Researcher: The surface this nanobody covers is a stretch of beta strands and neighbouring loops on a bacterial glucose-6-phosphate isomerase.

The target sequence is: MITVTARKLNEMKKVLMDETVFGPSEIYFVVKNPPQNITILLPNLLGKEFNKTYGHYHKPHYPEKYTLLYGKGAVLMQRLKNENDYFGDISKIKFVKLKLNKEFLIPKGFGHSLVNLGDVPLITKDDWNDKNASHLYEPITTKRGMGYYVVKGENGETEFVENCNYNNLPKLIW

The starting nanobody is: EVQLVESGGGLVQAGGSLRLSCVASGITVGSSIMAWYRQPPGNERDWVATIYVTIKVYADSVKGRFTVSRDNAKNTLYLQMNSLEPEDTATYYCWDVFSRIWGQGTLVTVSS

Co-folded model of the target and the binder:
């Protein structure tokens, strides 16, 4: 059965750099049809921050493949220092631009968020199936997002702001 | 072979309305991610609207004035354009995300 879900801006405020921003009431959509789920992530900014998915880990740890179908986007992904401590420190964090029609493997152990870097909808497919693992949002919510916020700079370039709710945050690899 | 054929363009006065059609063959519109783009004279193609399943999303410049829809029985995508402005003058294209096929376009001219 195909199901459609939508992420409300109000739900996202718990993980945004600036929780007071204005924007569309729904900022991304997921069409679940395993093994091909479609995400449509709108191109709006959230203040200075690029629009993004909420962010989550898999529990138990399980990999996921993304393919960029349309637009410009990236995966922000981070690995727990202790894989058994979902609320602990981060050992590695990477920002990886997706390439059109290329599969990208998010390795097991990496929490991740999809980021729209463009001015059109970012459209991806992924191979997720709820039978493999569940999405764990609480560690991301507790820390108000991923280790970095991805923002649009004054000249339109991609910039990164450390999320001060993380301790000992490693330097971003990009 | 995938083909997309746009029609319904023409000359219209500002404030007017126009409905564009995109007849598809070789794909099923109802199960595809379909979009409308427009190319103003001398400019790049701009995204207008996207439809997939029950999802309809619009560029800010057309939100509230344009409506994307489809008729699965006719395998046809529509763009209803209301409250047209001279800035809406462009060649309008339909686009299928999965096949990456463009139509040939249909010209819309909005006079002031």
């Amino acid at each position: 059965m195909i199901t459609v879900t939508a992420r409300k801006l109000n739900e996202m405020k718990k993980v945004l750099m600036d929780e007071t921003v204005f924007g569309p009431s729904e900022i991304y959509f997921v069409v679940k049809n395993p093994p091909q789920n479609i995400t449509i992530l709108l191109p709006n900014l959230l203040g200075k921050e690029f629009n993004k998915t909420y962010g989550h880990y898999h529990k138990p740890h399980y990999p996921e493949k993304y393919t960029l179908l349309y637009g410009k986007g990236a995966v922000l992904m981070q690995r727990l220092k202790n894989e058994n401590d979902y609320f602990g420190d981060i050992s590695k964090i990477k920002f990886v631009k997706l390439k059109l029609n290329k599969e990208f493997l998010i390795p097991k152990g990496f929490g991740h968020s999809l980021v729209n870097l463009g001015d059109v909808p970012l459209i991806t497919k992924d191979d997720w199936n709820d039978k493999n693992a569940s999405h764990l949002y609480e560690p991301i919510t507790t820390k108000r997002g991923m280790g970095y916020y991805v923002v649009k700079g004054e000249n339109g370039e991609t910039e990164f702001v450390e999320n001060c709710n993380y301790n000992n945050l490693p330097k971003l690899i990009w | 072979e995938v083909q997309l054929v746009e029609s319904g363009g023409g000359l219209v006065q500002a404030g007017g309305s126009l409905r564009l059609s995109c007849v598809a063959s070789g794909i099923t519109v109802g199960s595809s991610i379909m979009a409308w783009y427009r190319q103003p004279p001398g400019n790049e193609r701009d995204w207008v609207a996207t439809i997939y399943v029950t999802i309809k999303v619009y560029a800010d410049s057309v939100k509230g004035r344009f409506t994307v829809s489809r008729d699965n029985a006719k395998n046809t995508l529509y763009l209803q354009m209301n409250s047209l402005e001279p800035e809406d003058t462009a060649t309008y294209y339909c686009w299928d995300v999965f096949s990456r096929i463009w139509g040939q376009g249909t010209l819309v001219t909005v006079s002031s």

How do they meet?

Modeller: Every structure and binding change here is a computed prediction, not an observation. Numbering runs sequentially along each chain rather than following an antibody scheme. The binder's CDR2 loop lies over target V4, F29, V31, I38, I40 and L42. CDR1 meets target I38 and I123, CDR3 reaches I38, L69 and N101, and the framework touches Y70, V120 and P121.

Researcher: Call the best design so far the baseline. What does Y52H in CDR2 do in the first round?

Modeller: It is predicted to bind worse. The tyrosine rests against target V31, I38 and I40, while the histidine variant has no reliable placement. A smaller, more polar ring probably covers these greasy side chains less well.

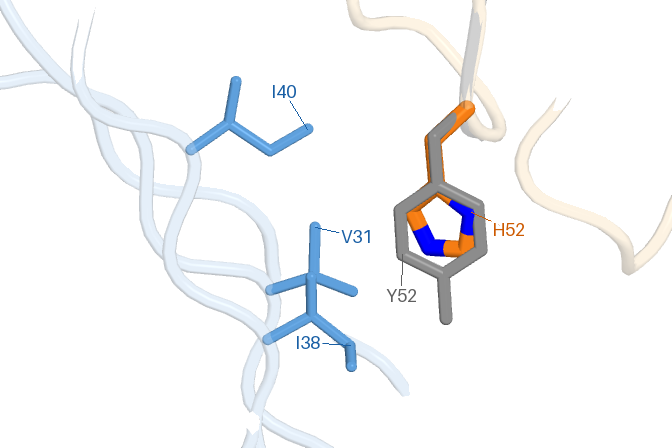
Y52H laid onto the earlier pose, with the old side chain gray, the new one orange, and target V31, I38 and I40 blue. Throughout, dashed lines are the polar contacts of just the one model drawn; the description keeps to bonds found in a majority of the models.

Researcher: And V57R, further along that loop?

Modeller: Predicted binding is far weaker. Valine sits against target F29 and L42, and with arginine the pose becomes uncertain. Burying a long, charged side chain there is likely costly. The start remains the baseline.

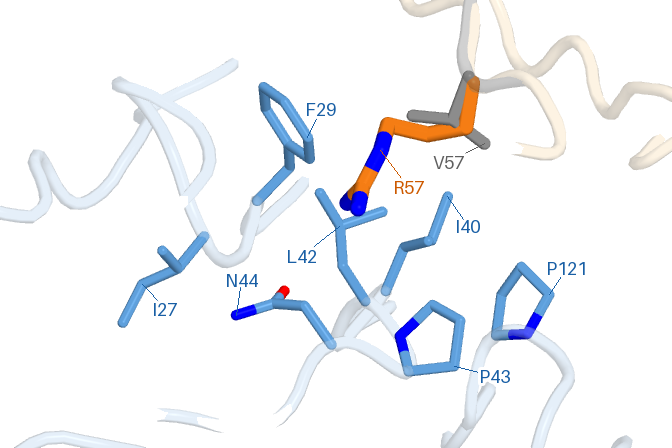
V57R laid onto the earlier pose, near target F29, I40, L42 and P121.

Researcher: What about R100T in CDR3?

Modeller: That is a predicted gain, and it becomes the baseline. Arginine makes a hydrogen bond to target N101, whereas threonine has no lasting contact with the target. The bond appears dispensable, but the contacts don't explain the improvement.

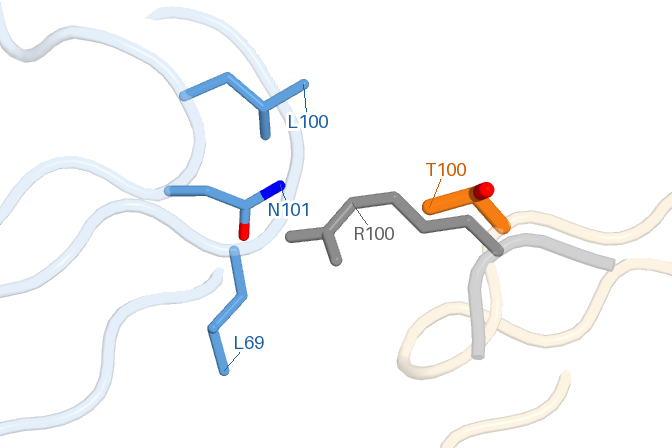
R100T beside target L69, L100 and N101.

Researcher: How does the CDR2 swap I55L fare?

Modeller: It is far inferior by the score. Isoleucine nestles against target V4, F29 and I40, but the leucine variant cannot be placed with confidence. The two are equal in size and branch at different carbons, so shape seems to matter here.

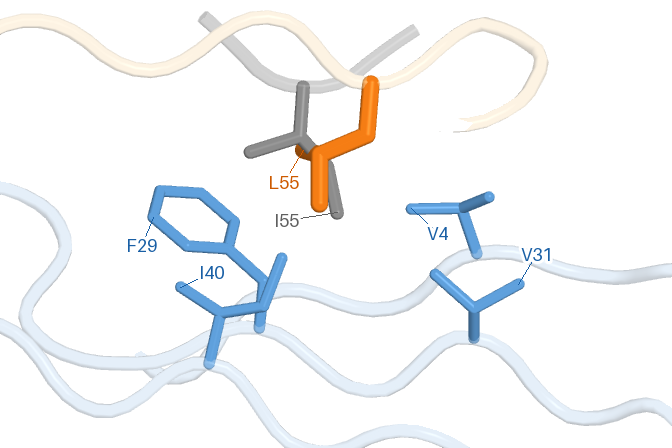
I55L among target V4, F29, V31 and I40.

Researcher: Suppose I55L comes with T54S and V57P in CDR2, plus V97I in CDR3?

Modeller: The combination is predicted to bind worse. Binder position 54 still only grazes target V4. L55 meets target V4 and F29, trading I40 for V31, and P57 keeps target F29 but loses L42. I97 firms up faint contacts with target L69, Y70 and I123. Elsewhere, binder W47, V53 and F98 lose target V120, V4 and L69 respectively. Those losses may outweigh the additions, though no single swap can be blamed.

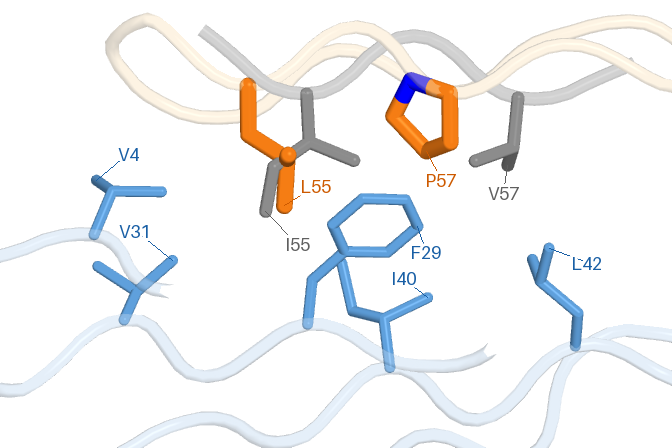
I55L and V57P with target V4, F29, V31, I40 and L42.

Researcher: What does I55F do alone?

Modeller: It brings a large predicted loss. The isoleucine's contacts with target V4, F29 and I40 give way to an uncertain pose. Phenylalanine is hydrophobic too, but its rigid ring may not fit the space.

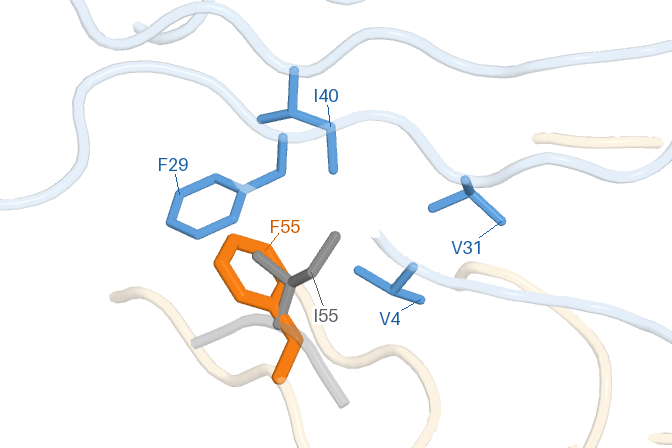
I55F beside target V4, F29, V31 and I40.

Researcher: Over in CDR1, what happens with I33V?

Modeller: Predicted binding is weaker. Isoleucine leans on target I38 and I123, while valine, one carbon smaller, only brushes I123. The extra reach seems useful. The baseline still carries R100T alone.

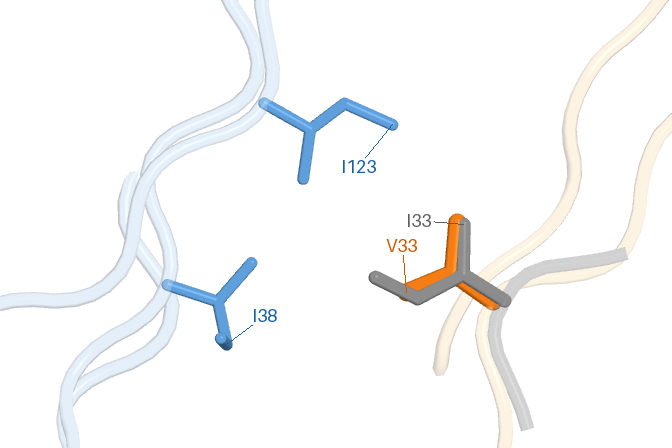
I33V with target I38 and I123.

Researcher: This round combines V53I and V57I in CDR2 with W95I and F98L in CDR3. What comes of it?

Modeller: The design is predicted to bind far better, and all four swaps enter the baseline. Binder position 53 shifts from target V4 to V31. I57 keeps target F29 and L42 and adds P121. L98 touches target L69, as the phenylalanine did. Binder W95 lay against target Y70, but I95 has no steady partner, and binder Y37 also stops resting against Y70. Fuller hydrophobic coverage by CDR2 is a plausible cause, but no swap is isolated.

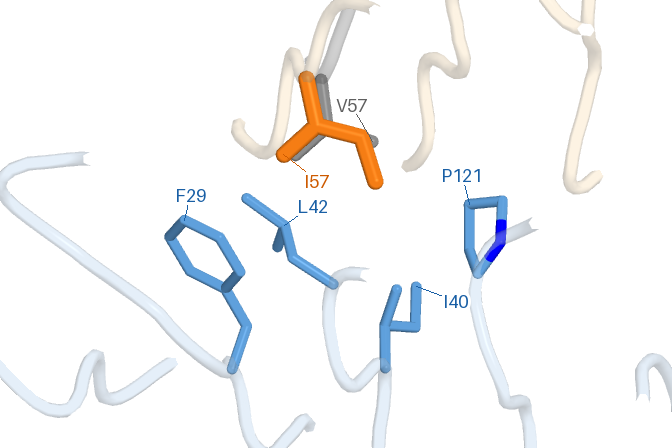
V57I among target F29, I40, L42 and P121.

Researcher: From that baseline, what about L98W in CDR3?

Modeller: By the score it is far inferior. Both side chains contact target L69. Binder Y37 settles back against target Y70, while binder I53 loses target V31. The bulky indole may shift the whole nanobody, disturbing CDR2 from a distance.

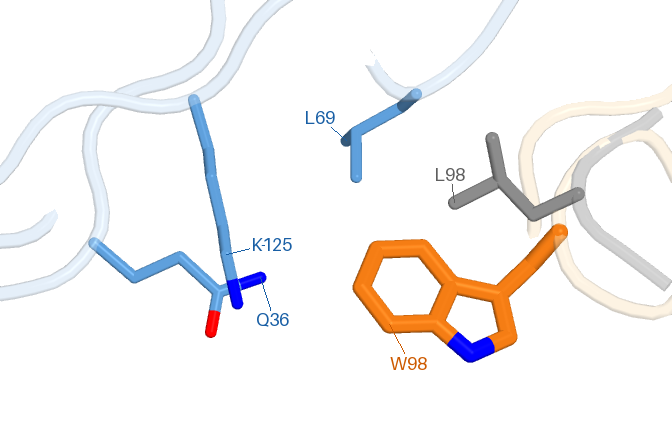
L98W near target Q36, L69 and K125.

Researcher: How does I55L behave in this background?

Modeller: It is a predicted loss. Leucine keeps the isoleucine's partners, target V4 and F29, yet binder Y52, I53 and I57 lose target I40, V31 and P121 respectively. The different branching may unsettle the surrounding loop, so even a conservative swap needs judging by its neighbours' contacts as well as its own.

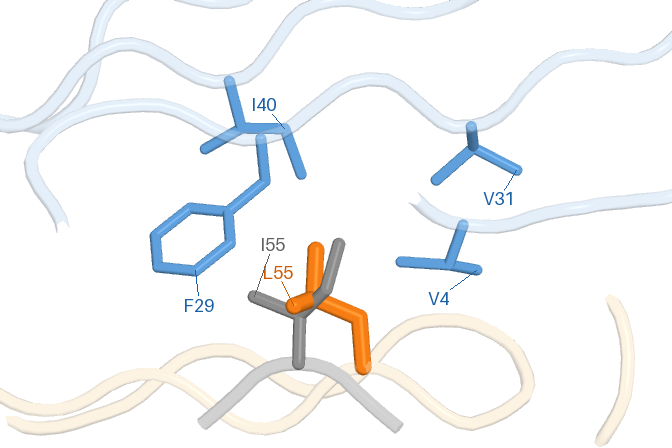
I55L with target V4, F29, V31 and I40.

Researcher: And V97F in CDR3?

Modeller: That variant is predicted to bind far worse. Valine lies against target Y70 in the baseline, and with phenylalanine no dependable pose emerges. There may be too little room for another ring beside that tyrosine.

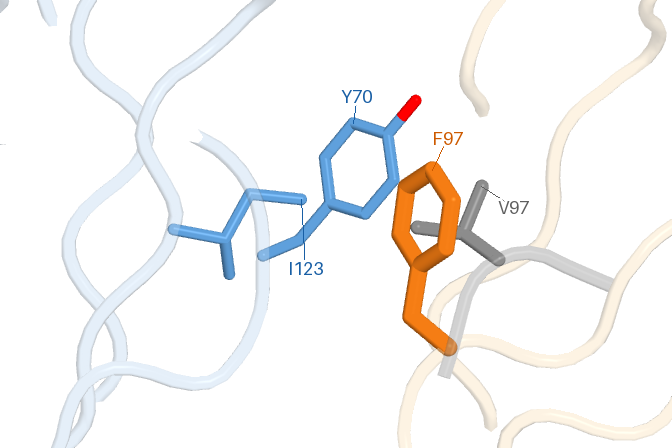
V97F beside target Y70 and I123.

Researcher: What about T50V, Y52I and I53S in CDR2, together with L98F in CDR3?

Modeller: Predicted binding is far weaker. In the baseline, binder T50 skims target P121, Y52 covers target V31, I38 and I40, I53 meets target V31, and L98 meets target L69. The variant's placement is unresolved. Shrinking positions 52 and 53 could uncover the patch around target V31, but the four effects cannot be separated.

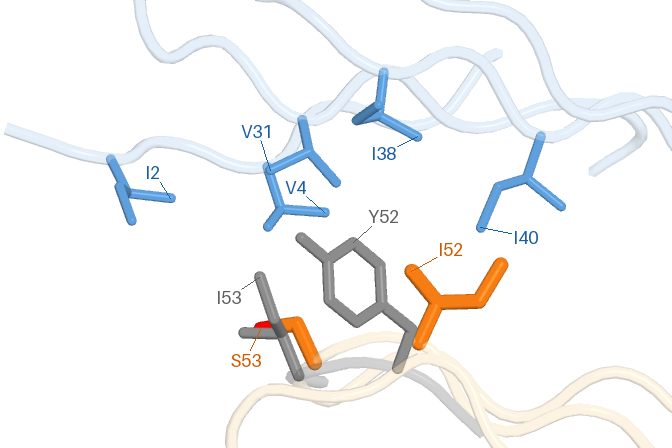
Y52I and I53S laid onto the earlier pose, near target V4, V31, I38 and I40.

Researcher: What does the single swap Y52D give?

Modeller: A large predicted loss. The tyrosine's coverage of target V31, I38 and I40 is replaced by no convincing arrangement. Aspartate is short and charged, and these nonpolar residues probably offer nothing to repay stripping away its water.

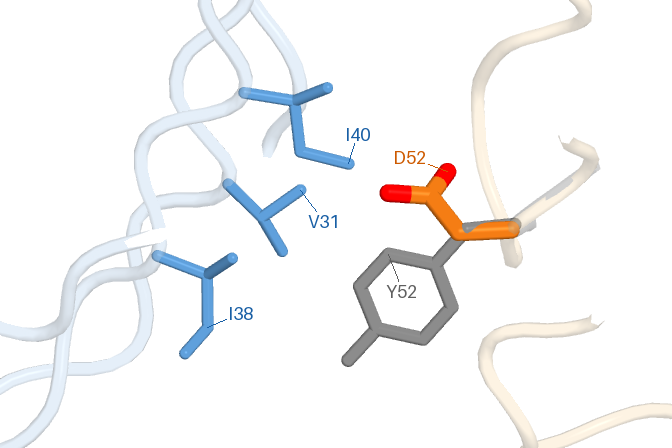
Y52D laid onto the earlier pose, with target V31, I38 and I40.

Researcher: And I55F on the present baseline?

Modeller: It is far inferior by the score, so the baseline stands. Isoleucine contacts target V4 and F29, while phenylalanine again leaves the pose in doubt. The same result in two backgrounds supports the idea of limited space.

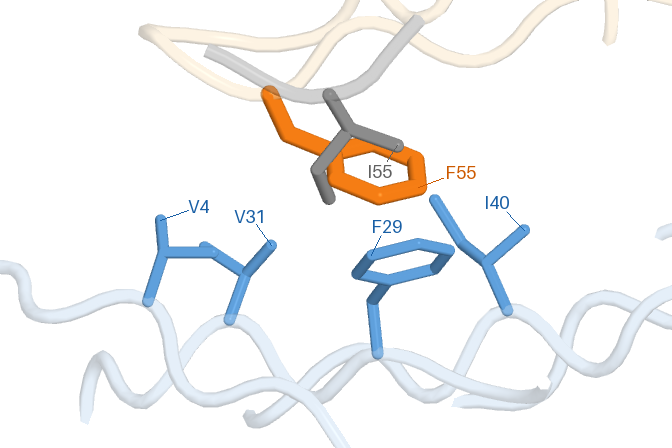
I55F among target V4, F29, V31 and I40.

Researcher: How does a round with S99N in CDR3 turn out?

Modeller: It is superior by the score and is carried forward. Neither serine nor asparagine keeps up any contact with the target, so the contacts offer no explanation. An effect on the loop's own shape is possible, but that is conjecture.

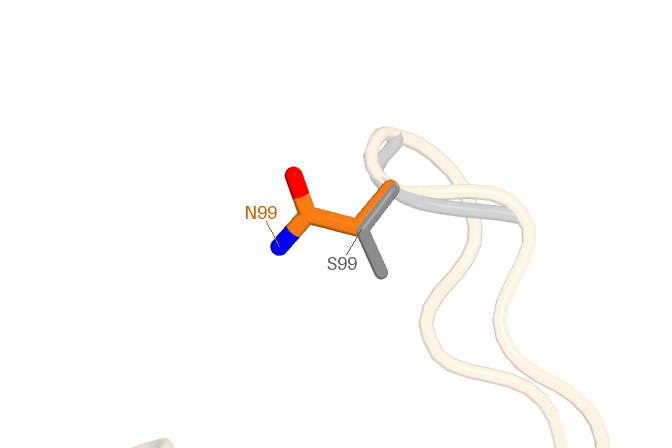
S99N, with no target residue close enough to be drawn.

Researcher: What happens with Y52E and I55F in CDR2, plus I95F and L98G in CDR3?

Modeller: This set is predicted to bind far worse. Beforehand, binder Y52 touches target V31 and I40, I55 touches target V4 and F29, and L98 touches target L69, while I95 has no regular partner. Afterwards there is no trustworthy pose. Charge at 52 and a ring at 55 echo earlier losses, and glycine removes the side chain at 98, but each swap's share is unknown.

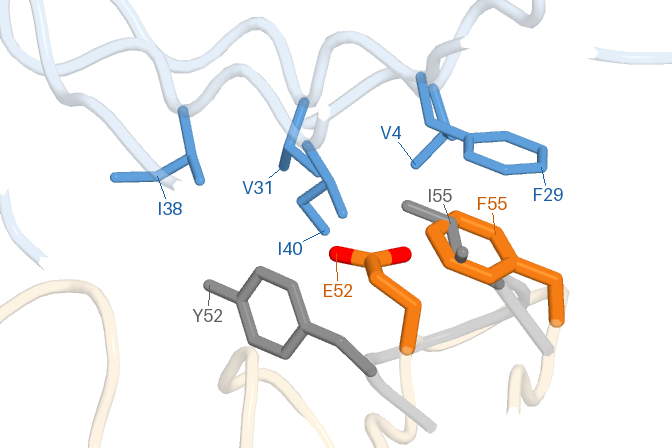
I55F and Y52E with target V4, F29, V31, I38 and I40.

Researcher: Which design comes out best overall?

Modeller: The one carrying V53I, V57I, W95I, F98L, S99N and R100T. It is predicted to bind far better than the start, and its interface is modelled with confidence.

Its sequence is: EVQLVESGGGLVQAGGSLRLSCVASGITVGSSIMAWYRQPPGNERDWVATIYITIKIYADSVKGRFTVSRDNAKNTLYLQMNSLEPEDTATYYCIDVLNTIWGQGTLVTVSS

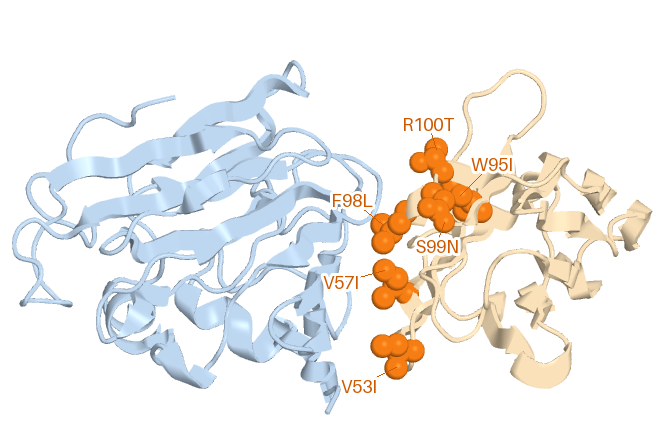
The whole final complex, with the target pale blue, the binder pale orange, and side chains that differ from the start as orange spheres.

Researcher: So what does this target want from a binder?

Modeller: The predictions favor a closely fitted hydrophobic face, led by CDR2. That means tyrosine at binder 52 over target V31 and I40, and isoleucine at 55 against target V4 and F29. Isoleucine also appears to suit 53, on target V31, and 57, across target F29, L42 and P121, though those two arrive as part of a group.

Around that core, binder 33 does better with isoleucine than valine for reaching target I123. Moderate aliphatic side chains serve in CDR3, with V97 on target Y70 and L98 on target L69. In the framework, Y37 hydrogen-bonds to target Y70 and touches V120, while W47 covers target P43, V120 and P121, though no swap tests either. Asparagine at binder 99 and threonine at 100 are favored without any steady contact.

The predictions argue against charge at binder 52 or 57, histidine at 52, leucine or phenylalanine at 55, phenylalanine at 97 and tryptophan at 98. Hydrophobicity alone appears insufficient on this surface, where the favored side chains also match the available space in length and branching.